# Side-chain swaps in a minibinder against a HEPN domain protein

The target was a SAV-6107-like HEPN domain-containing protein from unclassified Candidatus Rokubacteria.

Target sequence: MRDRLRVVDRSLKDATVTAISDDLRFQTAYEAALQLATIVLAAAGYRSTAQRGHHWVAFEALAEILGPDHREVADYLQQAKDKRHRSHYDAVGEIAESEVKELVVEVRKLKSTVLGWLRQRYPRLAP

Starting minibinder: MSKYTKALLKLIKKAEKLIEKAIKALEEGASMDTFMALERSVGFYSQAAKAINRQAKKDKKLSKKERKDVEKHSKRYFKLAKKFYDIMDS

Predicted complex (target, then binder):
Amino acid sequence: MRDRLRVVDRSLKDATVTAISDDLRFQTAYEAALQLATIVLAAAGYRSTAQRGHHWVAFEALAEILGPDHREVADYLQQAKDKRHRSHYDAVGEIAESEVKELVVEVRKLKSTVLGWLRQRYPRLAP
Amino acid sequence: MSKYTKALLKLIKKAEKLIEKAIKALEEGASMDTFMALERSVGFYSQAAKAINRQAKKDKKLSKKERKDVEKHSKRYFKLAKKFYDIMDS
């Protein structure tokens, strides 16, 4: 769990680096979001195994575990998943810098939410 | 063939190997971290393919035949990237 949080922190820092393409910045911030979802799943006792649609499952489970107030951010992350996937197979499109900045802000908020949730529900797991 | 087509052929081979690894990972129930690493690799190869396309467009020494060849192999690469995600999402 602490190792995943260190990856989240490094990924959020790396996503601010303007020397790399905005597609790669977006991918890096997105991976931090997926790591946060994995932390929540693991803390709640779910196994994270390879399966079709595992990104979709992770973000849907995030809303179920954190509660309905977090449906909007879960739906936002499903849209970010689709943008990341299209950037990998669409030869022409680019992710805008405004989309990178928005995702970084949302993932930082999610990190704060997950840490607060851990402290409340599973204080022994919280840093 | 042009240096651009040679580079794209290398990316095509890499994408084919990633597809094989994705199929094996699904069959074995590999971890989410395994899939994240495979997807990260697709992202890097796709950025490399986009960079090759940009460089080829700027290269005024390419013949019409060489440009068509680059387009053909670029389409092959992105078709494989799409297949990777069709396997992962279906």

All structures and binding effects described here were inferred by computation, not observed in experiments.

## Contacts along the three binder helices

Round 1 made the swap E39W in binder helix 2, where the glutamate hydrogen-bonded to target H55 and formed a salt bridge with target R84. It was predicted to impair binding relative to the parent sequence (the best design so far) and was dropped. The tryptophan lay against target L34, H55 and R84 and kept a hydrogen bond to H55. Its extra surface apparently could not make up for the lost charge pair.

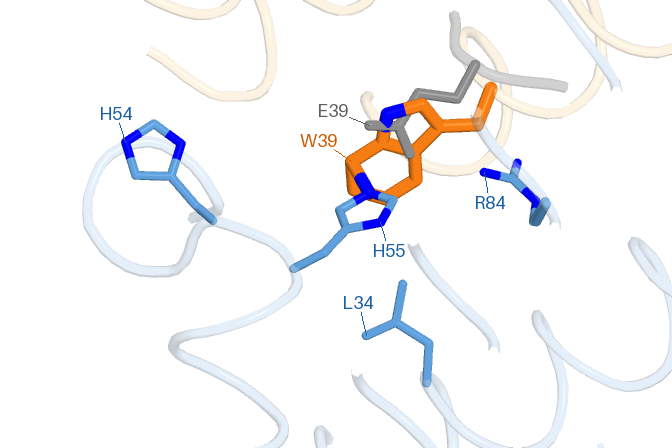
E39W with target L34, H54, H55 and R84; in the close-ups, old side chains are gray, new ones orange and target residues blue. In every panel, a dashed line is a polar contact in that particular model; the text counts only contacts that most of the models share.

In round 2, L26Q replaced a helix 1 leucine that rested against target Q51 and R52. The swap was predicted to be harmless but brought no gain, so the leucine stayed. The glutamine only grazed R52, suggesting that close packing was not essential at this spot.

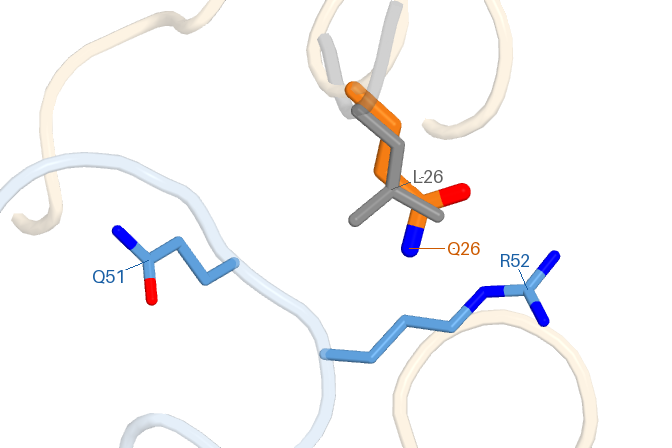
L26Q beside target Q51 and R52.

Round 3 combined D33K+D86Q+D89Y. Binder D33 had formed a salt bridge with target R4, while in helix 3, D86 brushed target R52 and D89 hydrogen-bonded to target H85. The set was expected to reduce affinity and was discarded. Binder K33 and Q86 found no lasting partners, Y89 leaned on target G53 and H85, and binder E39 lost its hydrogen bond to target H55. Removing acids from around basic target residues plausibly hurt, though no single swap could be blamed.

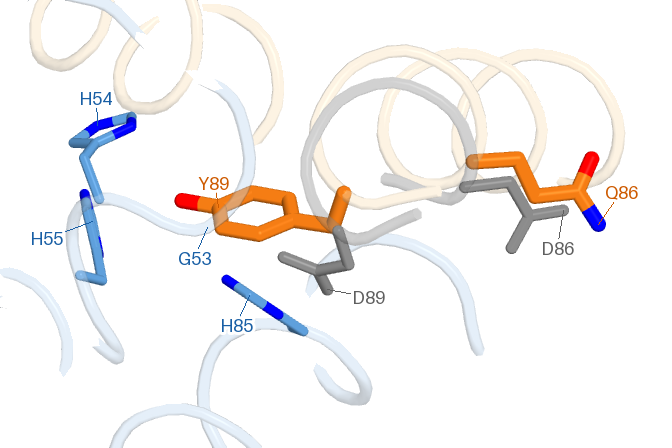
D89Y and D86Q with target G53, H54, H55 and H85.

## The target surface from S48 to H54, and the edge near D23

Round 4 tested F35L, at a helix 2 phenylalanine that sat against target A50 and H54. This design was predicted to bind more tightly and became the parent sequence. The leucine kept both contacts, while new hydrogen bonds joined binder E39 to target H54 and binder Y85 to target R84. A smaller nonpolar side chain may have let the neighboring polar groups settle closer.

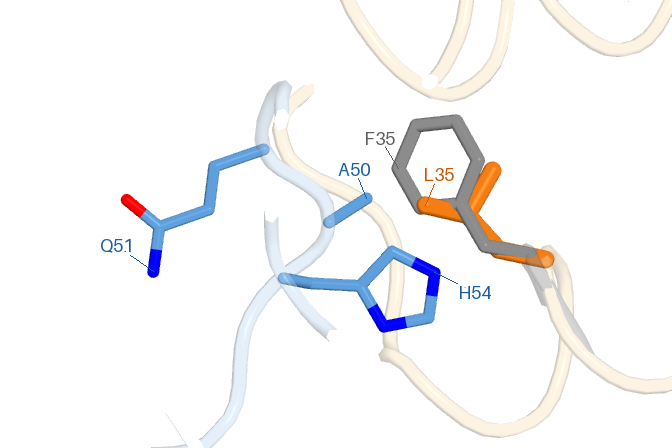
F35L with target A50, Q51 and H54.

The same position, still against target A50 and H54, received L35N in round 5. The swap was computed to be strongly unfavorable, and leucine was retained. The asparagine hardly reached A50, and backbone hydrogen bonds from binder A30 and M32 to target A50 and S48 disappeared. The site seemed to need a compact hydrophobic group to hold this target loop against the binder.

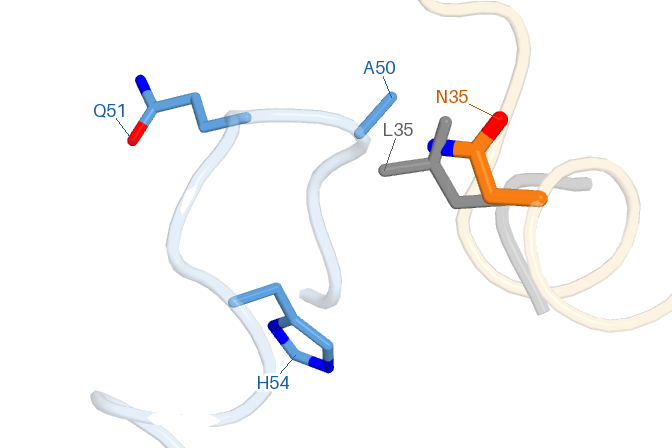
L35N with target A50, Q51 and H54.

Round 6 introduced G29D+Q47E+M88L. Binder G29, in a loop, skimmed target T49 and A50, Q47 hydrogen-bonded to target S21 and D23 and touched L24, and M88 shared a backbone hydrogen bond with target G53. Predicted affinity was essentially unchanged, and the set was not adopted. Binder D29 remained peripheral and L88 kept the backbone bond. Binder E47 still bonded to target S21 but put a negative charge beside D23, so opposing effects may have cancelled.

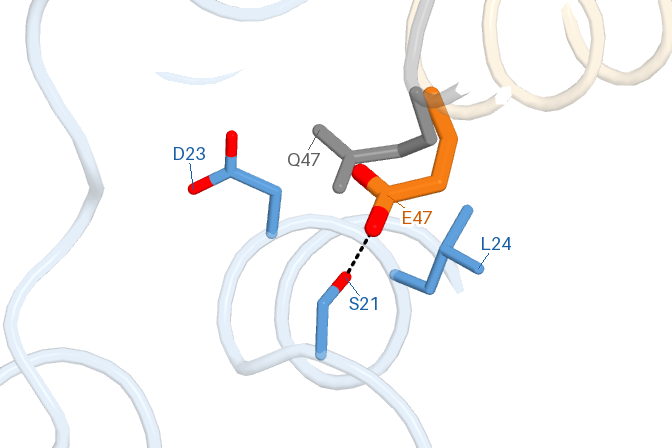
Q47E with target S21, D23 and L24.

In round 7, S31M altered a binder loop serine that made only glancing contact with target S48, T49 and A50. It was predicted to be neither helpful nor harmful, leaving the parent sequence in place. The methionine touched the same residues just as lightly, so the longer side chain probably found nothing to fill.

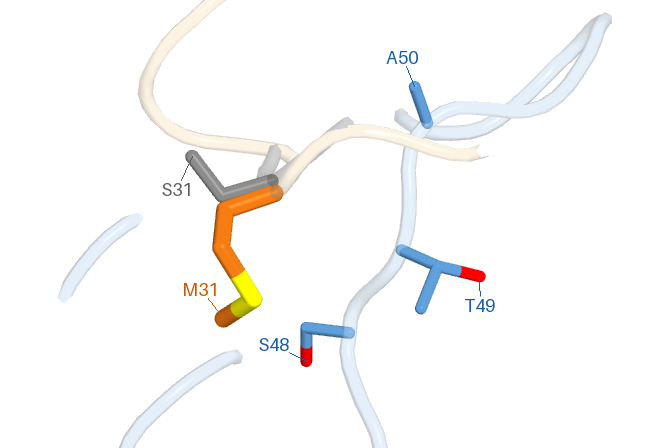
S31M beside target S48, T49 and A50.

## The target's histidines, R84 and the patch around Y89

Round 8 applied D33T+E39F+Q47Y. Binder D33 had paired with target R4, E39 with target H54, H55 and R84, and Q47 with target S21 and D23. The combination was expected to reduce affinity sharply and was rejected. Binder T33 scarcely met R4, while F39 and Y47 lay against the target without the former salt bridge or hydrogen bonds. Trading polar pairings for plain surface contact was the likely cost, although the swaps were not separated.

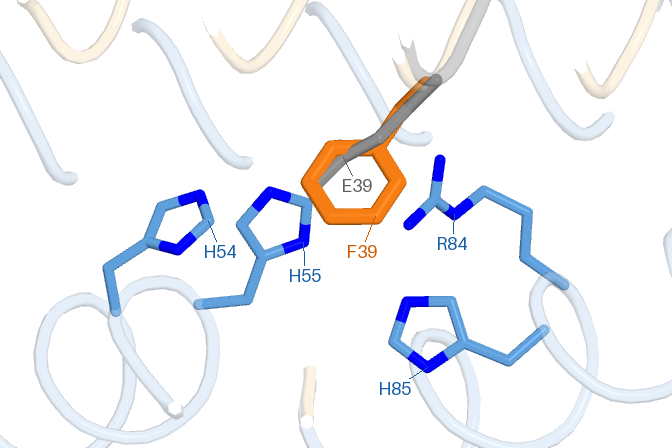
E39F with target H54, H55, R84 and H85.

F78P, in round 9, replaced a helix 3 ring that covered target Y89, D90 and A91. The variant was predicted to bind more weakly and was set aside. Proline still touched Y89 and A91 but no longer D90. It offers less surface and cannot donate a helical backbone hydrogen bond, and either shortcoming could have mattered.

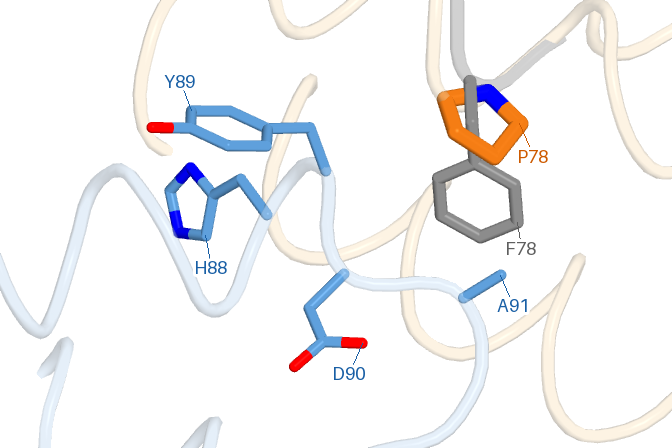
F78P with target H88, Y89, D90 and A91.

Round 10 brought together E39D+Q47Y+K82E. Binder E39 had linked target H54, H55 and R84, Q47 had bonded to target S21 and D23, and K82 had lain along target Y89. The set was predicted to be very harmful and was not kept. Binder D39 preserved the R84 salt bridge but lost the histidines, ending up against target W56 and near the like charge of target E31. Binder Y47 touched only target S21, and E82 stayed on Y89. The result hinted that position 39 needed reach as well as charge, though the accompanying swaps left this uncertain.

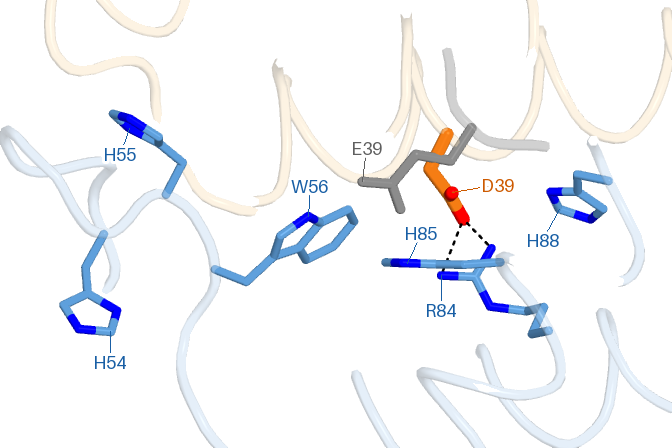
E39D with target H54, H55, W56, R84, H85 and H88.

Round 11 made E39L alone, again replacing the partner of target H54, H55 and R84. It was predicted to impair binding severely, so glutamate remained. The leucine lay against target W56 and R84, with only a backbone hydrogen bond to the latter, and binder M32 lost its hold on target S48 and H54. As with tryptophan, an uncharged side chain seemed unable to stand in for a carboxylate among these polar residues.

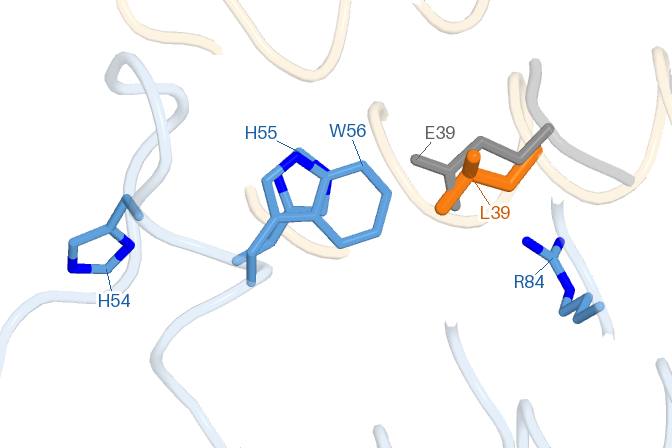
E39L with target H54, H55, W56 and R84.

## The margins of the interface and helix 3

Round 12 isolated M88L, near the end of helix 3, where the methionine's backbone hydrogen-bonded to target G53. The swap was expected to enhance affinity and entered the parent sequence. The leucine made the same backbone bond, and the contacts did not explain the gain. In hindsight, G29D or Q47E may have masked this benefit in round 6.

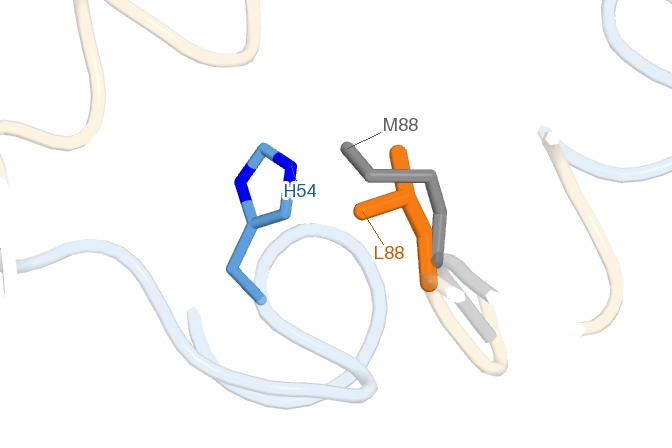
M88L near target H54.

Round 13 tried L26R+E39V+F78Y. Binder L26 had rested on target A50, Q51 and R52, E39 had engaged target H54, H55 and R84, and F78 had covered target Y89, D90 and A91. The design was predicted to bind far more weakly and was abandoned. The binder took up a different pose, in which none of the new residues held a stable target contact. Loss of the glutamate was a likely contributor, given round 11, but the other swaps could have added to it.

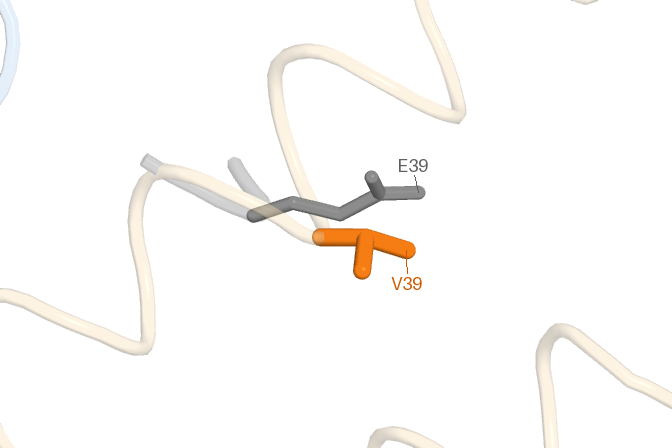
E39V, with the old binder overlaid on the new pose and no target residue near enough to draw.

In round 14, L26N changed the leucine lying against target A50, Q51 and R52. It was computed to be unfavorable and was not carried forward. The asparagine made no persistent contact, and binder M32 lost its contact with target T38 and its backbone bond to target S48. Since glutamine had been tolerated in an earlier parent sequence, asparagine's shorter reach seemed a better explanation than polarity alone.

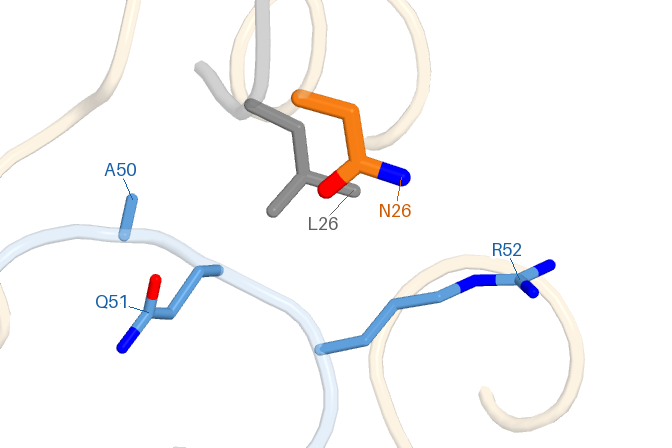
L26N with target A50, Q51 and R52.

Round 15 combined G43E+F78K+A81N. Binder G43, in helix 2, lay loosely by target L24, Q27 and H88, F78 spanned target Y89 to A91, and A81 touched target Y89. A large loss of affinity was predicted, and the parent sequence stood. Binder E43 pressed against target Q27 and K78 formed a salt bridge with target D90, but neither K78 nor N81 held Y89. Binder V42 and S46 also lost interactions with target H88. The new charge pair apparently could not offset the combined disruption.

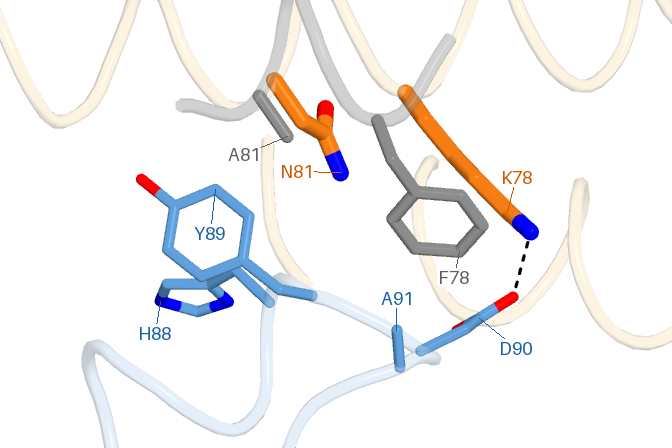
F78K and A81N with target H88, Y89, D90 and A91.

Y85F, in round 16, removed the hydroxyl from a helix 3 tyrosine that hydrogen-bonded to target R84 and H88 and nestled against target H85, H88 and Y89. The swap was predicted to be harmful and was dropped. The phenylalanine still met both histidines but lost the hydrogen bonds and the Y89 contact. The hydroxyl probably both bonded to the target and positioned the ring.

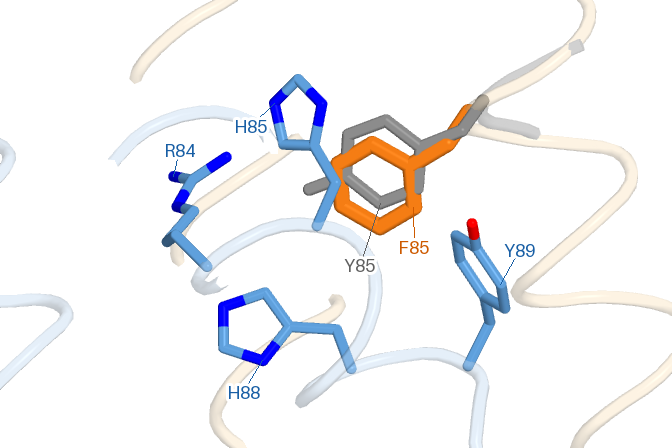
Y85F with target R84, H85, H88 and Y89.

## The target-facing side of helix 2

Round 17 introduced A30V+M32Q+Q47R. The backbone of binder A30 bonded to target A50, M32 lay against target T38, S48 and H54, and Q47 bonded to target S21 and D23. Together the swaps were predicted to improve binding, and all joined the parent sequence. Binder V30 kept the backbone bond, while Q32 touched target L34, S48 and H54 and added hydrogen bonds to T38 and H54. Binder R47 stayed against target L24 and now bonded to target Q27. The glutamine's amide suited its polar neighbors, but the gain could not be assigned to one swap.

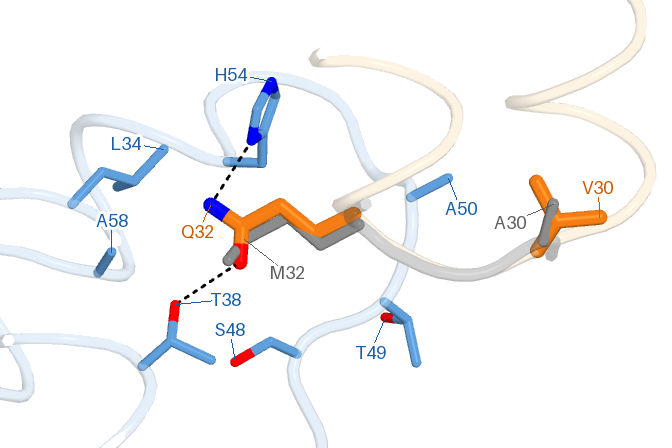
M32Q and A30V with target L34, T38, S48, T49, A50, H54 and A58.

Round 18 tested Q32L+M36R+K82M. Binder Q32 had bonded to target T38, S48 and H54, M36 had rested among target E31, L34, H54 and H55, and K82 had touched target Y89. The set was computed to be highly unfavorable and was discarded. Binder L32 lost those hydrogen bonds, and R36 took over the ones to T38 and H54 but brought its charge close to target R4. Binder M82 remained on Y89. Repulsion and the lost backbone bond to S48 may both have contributed.

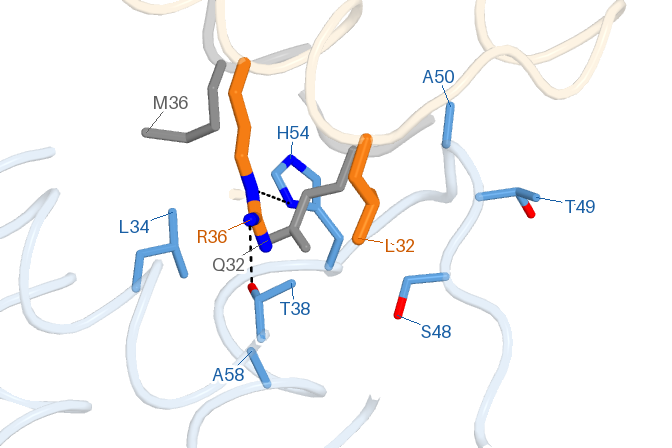
Q32L and M36R with target L34, T38, S48, T49, A50, H54 and A58.

In round 19, G43L added a side chain where the glycine had only lightly met target Q27 and H88. It was expected to reduce affinity, and glycine was kept. The leucine contacted both residues, but binder S46 no longer lay against H88. Binder R47 moved from target Q27 to S21 and D23, and binder K50 lost its salt bridge to D23. Bulk here probably crowded the neighboring contacts, as glutamate may have done in round 15.

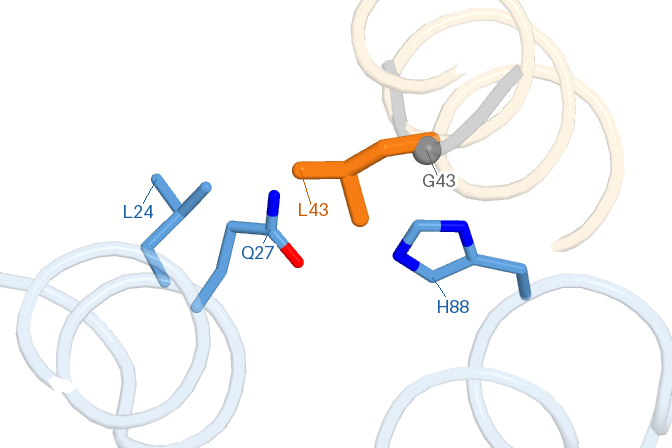
G43L with target L24, Q27 and H88.

## What the target favors

The best design overall came from round 17 and carried A30V+M32Q+F35L+Q47R+M88L. It was predicted to bind far more tightly than the starting design, with a confidently modelled interface.

Final minibinder: MSKYTKALLKLIKKAEKLIEKAIKALEEGVSQDTLMALERSVGFYSRAAKAINRQAKKDKKLSKKERKDVEKHSKRYFKLAKKFYDILDS

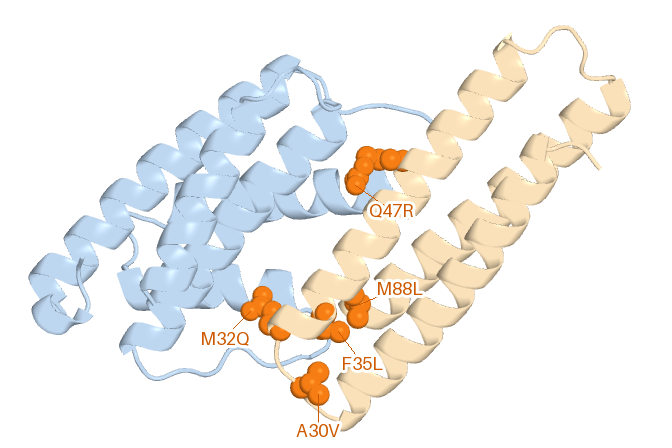
The whole final complex, with the target pale blue, the binder pale orange and side chains that differ from the start as orange spheres.

The predictions favored an interface carried by binder helices 2 and 3. Glutamate at binder position 39, reaching target H54, H55 and R84, was the clearest preference, since every design without it was predicted to bind more weakly. Position 35 favored a compact hydrophobe, leucine, against target A50 and H54. The target surface from H85 to A91 suited aromatic side chains, with phenylalanine at binder position 78 and a hydroxyl-bearing tyrosine at 85. Leucine was preferred at binder position 88, for reasons that remained unclear.

Binder V30, Q32 and R47 were supported only as a group. The final model also paired binder D33 with target R4, binder R40 with target E31 and binder K50 with target D23, although none of these pairs was tested alone.

For the binder, the predictions argued against uncharged residues at 39, asparagine at 26 or 35, proline at 78 and bulk at 43. Combined swaps suggested, less firmly, avoiding positive charge near target R4 and negative charge near target D23.